Minibinder design against thioredoxin from Alteribacillus

A tyrosine sits on a helix of this thioredoxin from Alteribacillus, in a site made of leucines, charged side chains and the edge of a strand. An 80-residue minibinder was varied against that surface. The structures and binding outcomes described here were all predicted by computer, and none was measured.

Target: MENETSILLFSKEENLYEEKPYYQALLHLNKQCGNEEMNIKIVSANNNDLVKYLGIKTFPSLYVMEGKNMQSVYEGEADSFNIETFLKKNIRCEKGKEMND

Starting binder: MKFSKKELGIIARRMYKEALKILRKAGIDVSEFDSESDEDIEFVKTLFSNPEYREKIYEAAPDLEELYKVLIESYKELNQ

Here is the predicted structure of the unmutated complex.
């Protein structure tokens, strides 16, 4: 597996109420998964060719990418537990099982 | 998994805008804060350092209080 994993949050600036659980989950996992080499990006709905390329219609939505290929998407409820569960299933983030023993 | 300083700033700016909306609805004059500044973490800190503002924000959006705590911790770790 040589492709980098990226986590993209597709976001509208006006939607913080719906986006708060997403930020909460990402920030919490950032602490748990600090050893993982992956990038978190917040992608604006208004001015991004990637939104058009992928045909993103739902905001907020959370994409786990490997290279430029979509691996998983979350468009469920704005609930930090559900979002965290999705992320844990779709990224490799296990405490004590990081790359270096 | 790492947030860049830029990404943390985006989150902070959005929290700041939401906090200002809450304070306006509570009858607080926030015109001095809603100037043309696009500053990020320091403006959020300013609002959350005022106990009255922080209490009103918590009453309207308790999850924003939790997000603030995690954001500040993440920002400190990035800067150290």
């Amino acid at each position: 597996m040589e492709n980098e994993t990226s986590i993209l949050l597709f976001s509208k600036e006006e939607n913080l109420y719906e986006e708060k659980p997403y930020y909460q989950a990402l920030l919490h996992l950032n602490k748990q998964c600090g050893n993982e080499e992956m990038n978190i990006k917040i992608v604006s709905a208004n001015n991004n060719d990637l939104v058009k390329y992928l045909g993103i219609k739902t905001f907020p939505s959370l994409y786990v990418m490997e290279g430029k290929n979509m691996q998983s998407v979350y468009e469920g409820e704005a609930d930090s537990f559900n979002i965290e569960t999705f992320l844990k299933k779709n990224i490799r983030c296990e405490k004590g099982k990081e790359m270096n023993d | 998994m790492k947030f860049s300083k830029k990404e943390l700033g985006i989150i902070a700016r959005r929290m700041y805008k939401e906090a200002l909306k809450i304070l306006r609805k509570a009858g607080i004059d926030v015109s001095e804060f809603d100037s043309e500044s696009d500053e990020d973490i320091e403006f959020v800190k300013t609002l959350f350092s005022n106990p009255e503002y922080r209490e009103k924000i918590y009453e309207a959006a308790p999850d924003l209080e939790e997000l603030y705590k995690v954001l500040i911790e993440s920002y400190k770790e990035l800067n150290q």

At the start, the binder's N-terminal loop lay near target N30 and I40, its helix 1 ran past Y23 and I42, and its helix 4 reached from K20 to K31. Each trial changed the working design, meaning the best binder found up to then.

Trial 1. The changes were F3L in the loop, where phenylalanine touched target L26, L27, N30 and I40, and V70N in helix 4, where valine met L27. Relative to the starting design, this variant was predicted to bind better, and both changes were kept. Leucine lost only L26, and asparagine still met L27, so the contacts did not explain the gain.

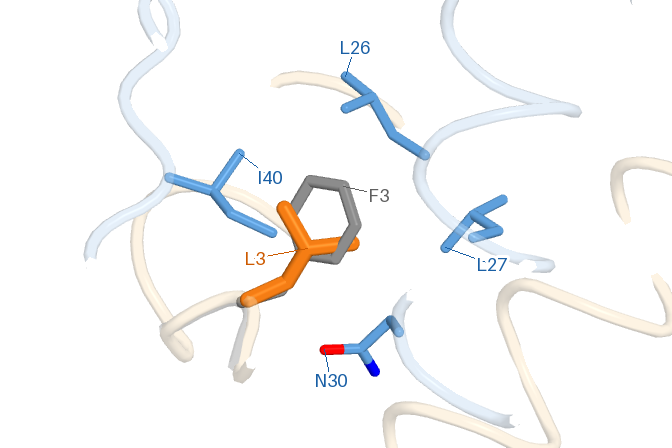
F3L near target L26, L27, N30 and I40, with the old side chain gray, the new one orange and target residues blue. Here and below, any dashes link polar atoms that lie close in one sampled model; some don't hold up in repeat predictions, and the text doesn't count them.

Trial 2. L3F was paired with E7K in helix 1. The leucine touched target L27, N30 and I40, while the glutamate lay against K41 and I42, hydrogen-bonding to the I42 backbone. In the model, the pair seemed strongly unfavorable to binding and was dropped. Phenylalanine regained L26, but lysine reached only I40. A positive charge near target K41 may have been unwelcome, though neither change was tested alone.

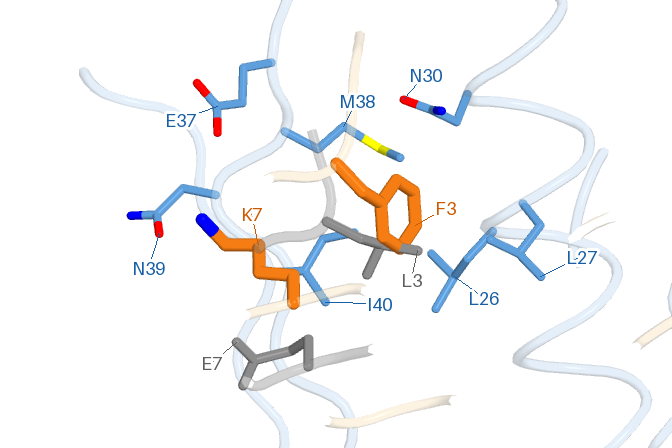
L3F and E7K near target L26, L27, N30 and I40.

Trial 3. E7F replaced that same glutamate beside target K41 and I42, and E73Y replaced a helix 4 glutamate salt-bridged to K31. This binder was predicted to match the working design, which stayed. Phenylalanine met target L26, I40 and I42, and tyrosine leaned on K31. New nonpolar contact may have offset the lost polar bonds.

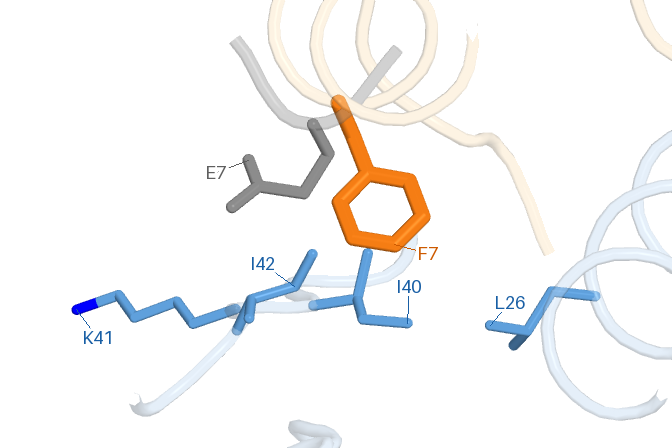
E7F among target L26, I40, K41 and I42.

Trial 4. K17R changed a helix 1 lysine that formed a salt bridge with target E13. Predicted affinity was similar, and the lysine stayed. Arginine made no steady contact, but binder R14 gained a bridge to E13, perhaps making up the difference.

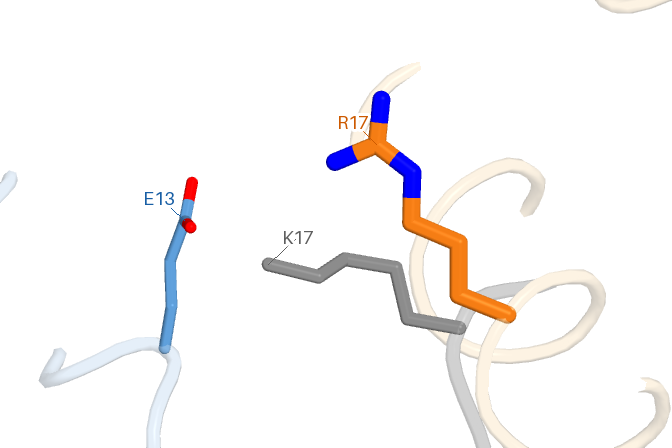
K17R beside target E13.

Trial 5. K17R, at the lysine bridging to target E13, was combined with E66K, at a helix 4 glutamate hydrogen-bonded to Q24. Relative to the working design, this variant was expected to bind about the same, and it was not kept. Arginine held the E13 bridge this time, and lysine touched Q24 without the hydrogen bond, suggesting that bond contributed little.

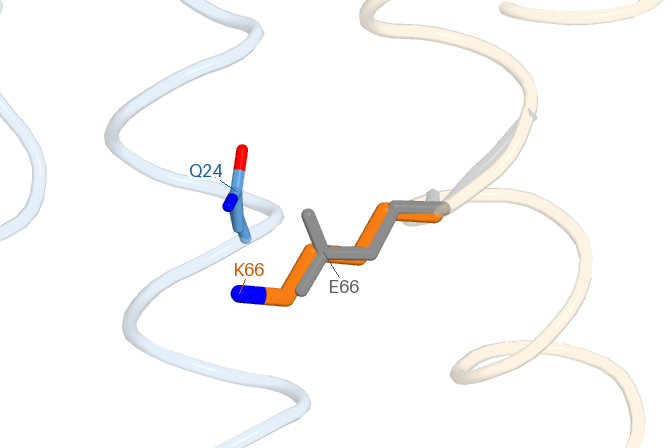
E66K beside target Q24.

Trial 6. L3M changed the loop leucine on target L27, N30 and I40. R14K changed a helix 1 arginine that hydrogen-bonded to target S11 and Y23, touched E13 and L16, and bridged to E19. Together they seemed favorable to modelled binding and were carried forward. Methionine traded L27 for L26, while lysine kept the arginine's partners and added a hydrogen bond to the target K12 backbone. Either the flexible methionine or the smaller cation may have fitted better.

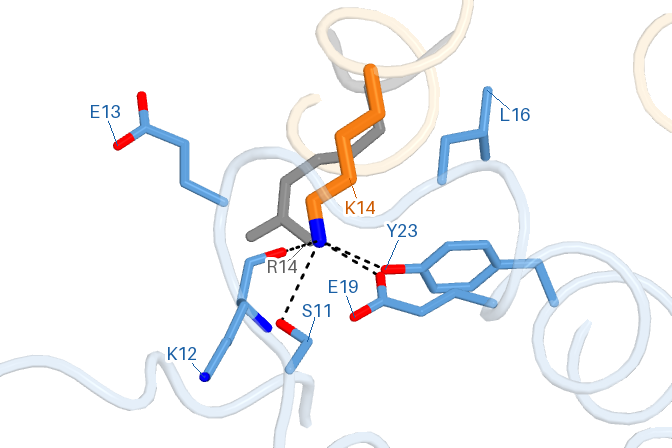
R14K among target S11, K12, E13, L16, E19 and Y23.

Trial 7. D63I and L64P altered helix 4 neighbors that both touched target K20, the aspartate also forming a salt bridge with it and a backbone hydrogen bond to Q24. This binder was predicted to fall far short of the working design and was discarded. It had no reliable placement on the target. Isoleucine cannot form a salt bridge and proline can disrupt a helix, so either could have been responsible.

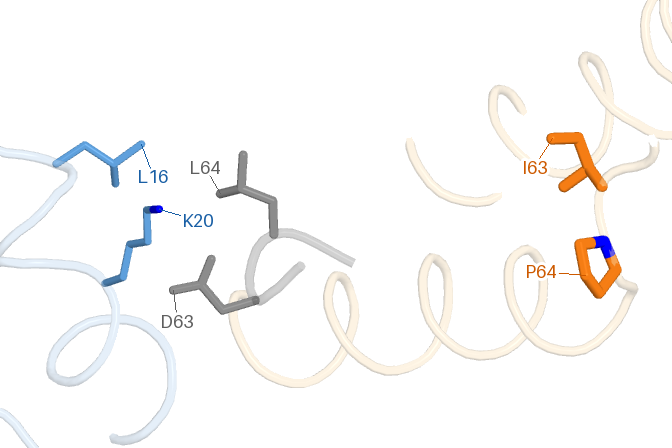
D63I and L64P near target L16 and K20, with the variant laid onto the earlier design's pose.

Trial 8. M1H changed the first loop residue, which by now touched target N39 and shared a backbone hydrogen bond with E36. Predicted affinity was higher, and histidine was kept. It made only a backbone hydrogen bond to E36, which hardly explained the gain. Farther away, binder N70 and S74 gained hydrogen bonds to target H28 and N30, so a shift in seating may have helped.

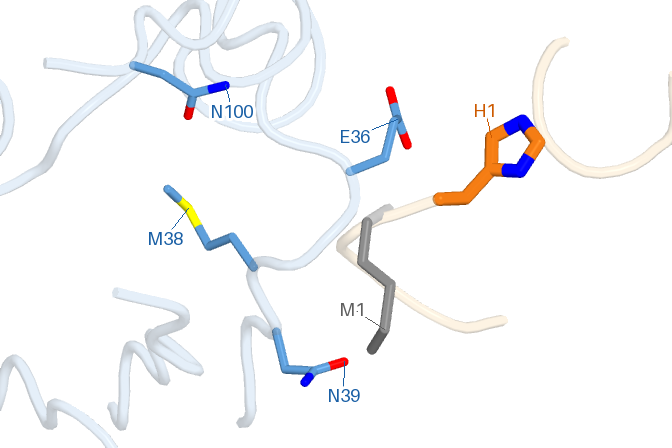
M1H near target E36, M38 and N39.

Trial 9. H1Y replaced the histidine bonded to target E36, and E7Y replaced the glutamate on K41 and I42. Relative to the working design, this variant was predicted to bind worse and was dropped. Binder Y1 reached target C33, M38, I40 and I91, while Y7 stayed in place without the I42 hydrogen bond. Binder K2 and M3 each lost an interaction with target N30, suggesting that the new contacts disturbed the loop.

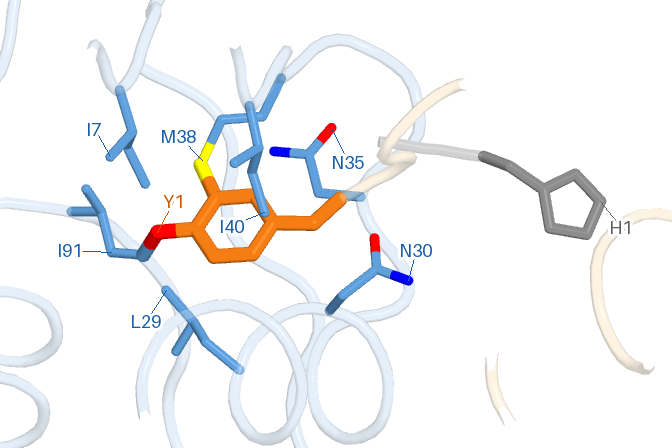
H1Y near target M38, I40 and I91, with the old binder laid onto the new pose.

Trial 10. E7D shortened the glutamate on target K41 and I42. K14L replaced the lysine that touched target E13 and L16, hydrogen-bonded to S11, K12 and Y23, and bridged to E19. The pair appeared to favor predicted binding, and both were kept. Aspartate preserved the I42 hydrogen bond. Leucine gave up the polar network and nestled against target E13, E14, L16 and Y23, while binder I10 and R13 gained contact with E13, and M15 with L16. Burying nonpolar surface may have been worth more than bonds that compete with water.

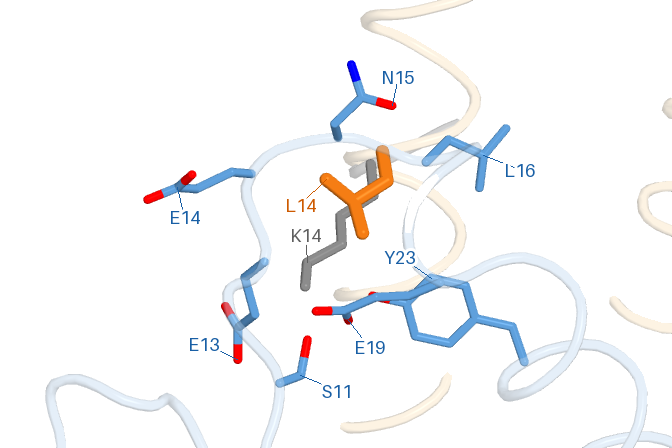
K14L among target E13, E14, L16, E19 and Y23.

Trial 11. D63N took the charge off a helix 4 aspartate that bridged to target K20 and now hydrogen-bonded to Y17. This binder was predicted to underperform the working design, so aspartate stayed. Asparagine still touched K20 but lost both bonds, and binder L64 and L67 lost target Y17 and L16, respectively. Since the two side chains are nearly the same size, the charge likely mattered.

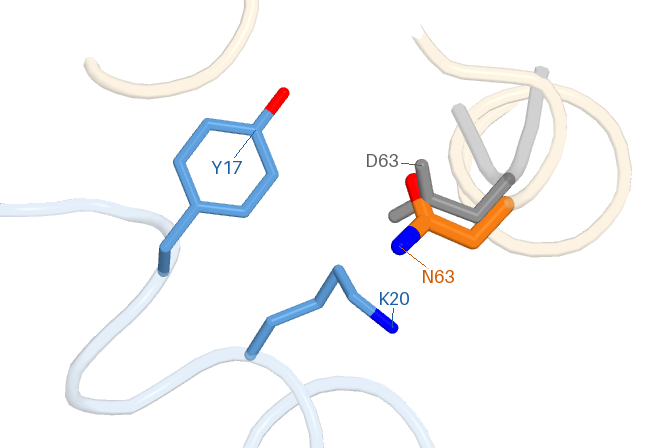
D63N beside target Y17 and K20.

Trial 12. M3L changed the loop methionine on target L26, N30 and I40, and L67V shortened a helix 4 leucine touching L16, K20, Y23 and Q24. Predicted affinity was far lower, and neither was kept. Binder L3 retained the methionine's contacts and added L27, but V67 lost L16 and Y23. That pointed to a gap left by valine, although the changes were not separated.

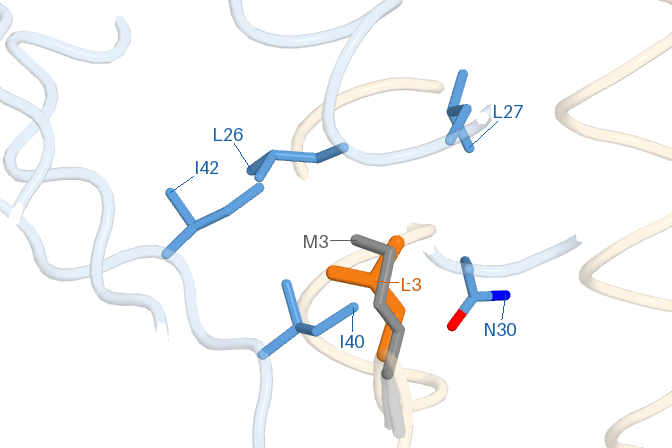
M3L among target L26, L27, N30 and I40.

Trial 13. M15L changed a helix 1 methionine resting on target L16, and E73D shortened the glutamate bridging to K31. The variant was expected to bind about as well as the working design, which was retained. Leucine only grazed L16 and aspartate kept the bridge, suggesting some latitude at both positions.

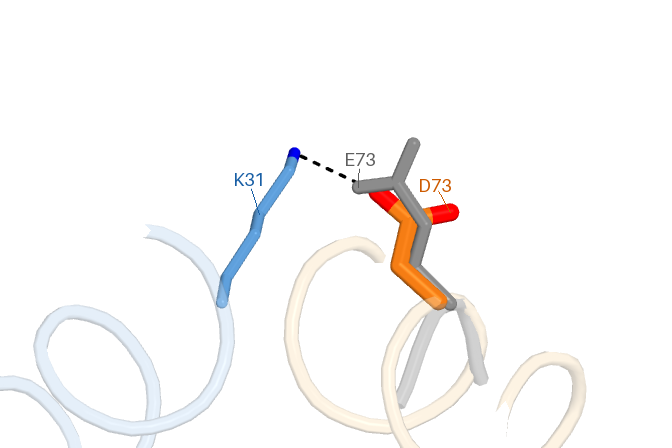
E73D beside target K31.

Trial 14. I11W enlarged a helix 1 isoleucine set against target Y23, L27 and I42, and K17R changed a lysine that scarcely reached target E14. The pair seemed very unfavorable to modelled binding and was discarded. The model could not place this binder with confidence. K17R had been neutral earlier, so the likelier cause was tryptophan crowding a snug site.

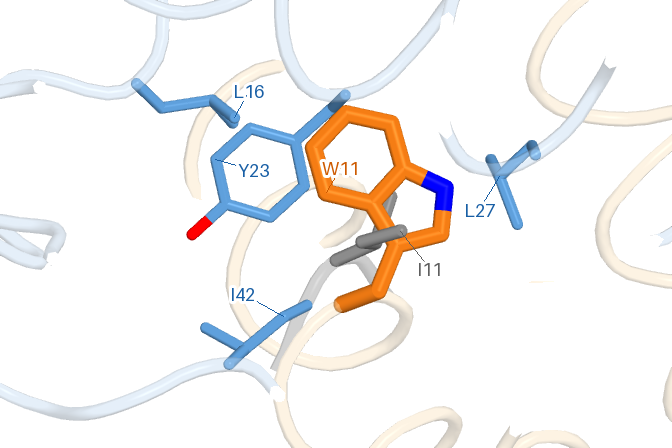
I11W among target L16, Y23, L27 and I42.

Trial 15. E73D was tried alone, at the glutamate bridging to target K31. This binder was predicted to match the working design, and glutamate stayed. Aspartate kept the bridge and binder N70 gained a hydrogen bond to K31, whose flexible side chain could presumably meet either acid.

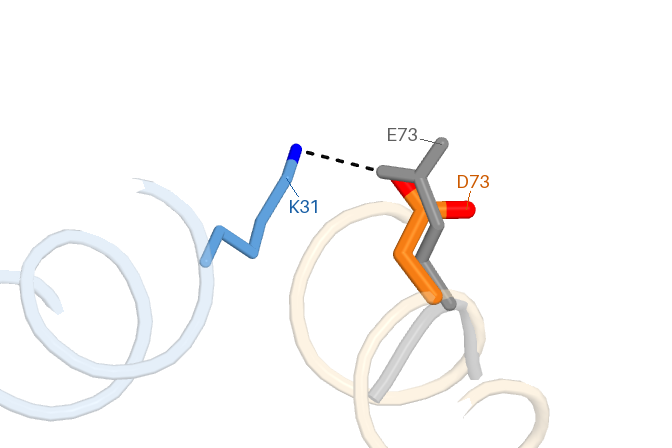
E73D next to target K31.

Trial 16. L14K replaced the leucine on target E13, E14, L16 and Y23, and E18D shortened a helix 1 glutamate on L16 and Y17. Predicted affinity was lower, and both were dropped. Lysine rebuilt its polar network, and aspartate exchanged target Y17 for a bridge to K20. However, binder M3, I10 and M15 each lost a contact, so the added bonds may have cost close packing.

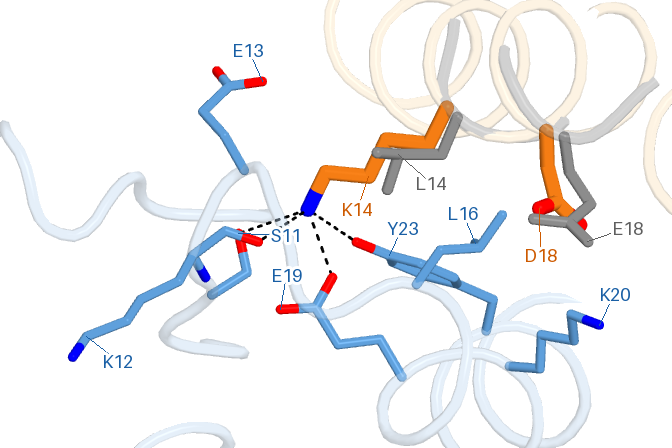
L14K and E18D near target S11, L16, E19, K20 and Y23.

Trial 17. L14K, at the leucine beside target L16 and Y23, was paired with K2Q. That loop lysine touched target N30, C33, M38 and I40 and bridged to E36. Relative to the working design, this variant was predicted to bind worse and was not kept. Glutamine preserved hydrogen bonds to the target backbone but lost the bridge and most of the packing. Binder K14 regained its polar bonds while I10 and M15 again lost contacts, which hinted at a recurring cost of L14K without isolating it.

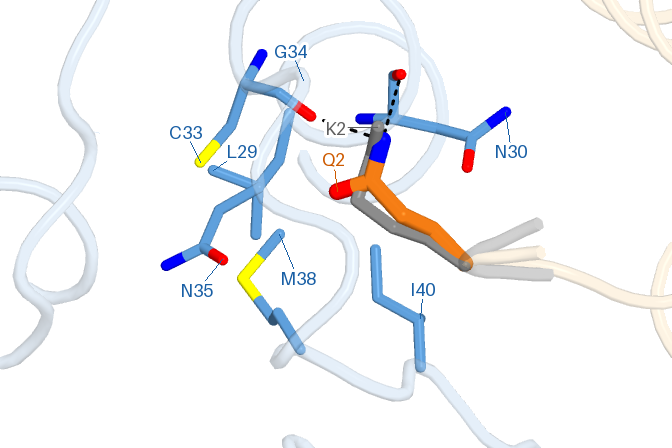
K2Q near target N30, C33, M38 and I40.

Trial 18. D7P replaced the helix 1 aspartate that touched target K41 and hydrogen-bonded to the I42 backbone. The change seemed inconsequential for predicted binding, and aspartate stayed. Proline rested on I42 without the hydrogen bond, which therefore looked dispensable. Proline is often tolerated this near the start of a helix.

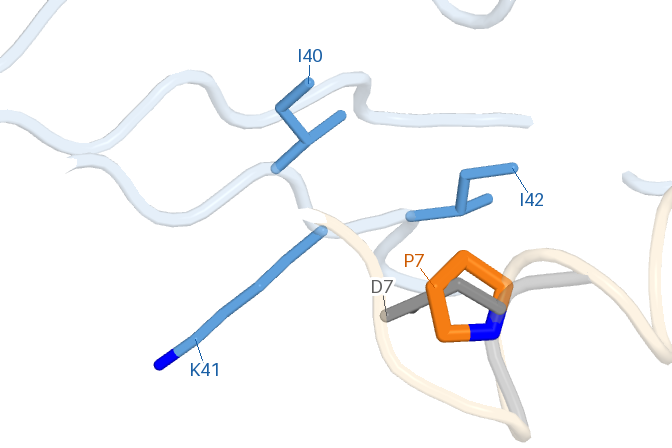
D7P beside target I40, K41 and I42.

Trial 19. L14S and L67V shrank the two leucines, in helices 1 and 4, that both touched target L16 and Y23. This binder was predicted to underperform the working design by a wide margin and was dropped. Serine kept only Y23, valine reached only K20 and Q24, and binder D63 lost target Y17. The likely cost was a loss of nonpolar cover from both sides.

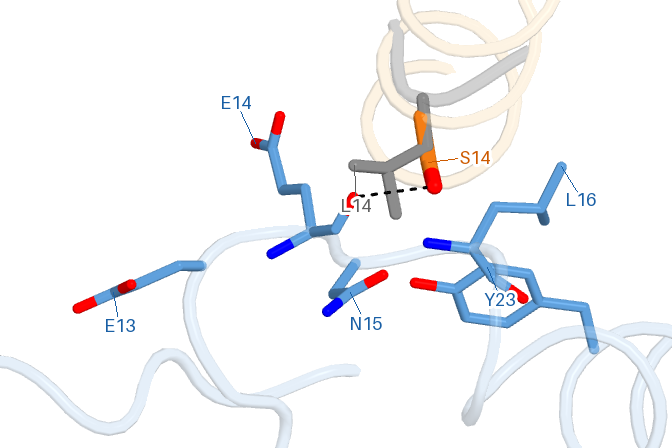
L14S near target E13, E14, L16 and Y23.

The best design overall came from trial 10 and differed from the start by M1H, F3M, E7D, R14L and V70N. It was predicted to bind far better than the starting binder, with a confidently modelled interface.

Final binder: HKMSKKDLGIIARLMYKEALKILRKAGIDVSEFDSESDEDIEFVKTLFSNPEYREKIYEAAPDLEELYKNLIESYKELNQ

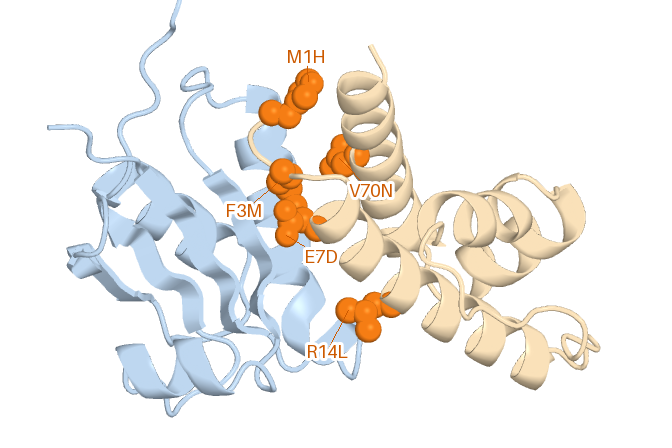
The final complex, with the target pale blue, the binder pale orange and side chains that differ from the start as orange spheres.

The predictions favor a nonpolar core over target L16, Y23, L27 and I42, supplied by binder I11, L14 and L67. Medium-sized aliphatic side chains appear to suit it: variants with tryptophan at 11, serine at 14 or valine at 67 fared far worse, and restoring lysine at 14 fared worse, though each came with a second change. Beside the core, the clearest preference is for a negative charge at binder 63, facing target K20 and Y17.

In the binder's loop, the predictions favor histidine at 1 and, less certainly, lysine at 2 toward target E36 and methionine at 3 against L26 and I40. Binder positions 7, 15, 17, 66 and 73 allow more freedom, although lysine at 7, near target K41, and proline at 64 are best avoided on the evidence of paired changes. Above all, the predictions favor keeping the core closely packed, even at the expense of extra polar bonds.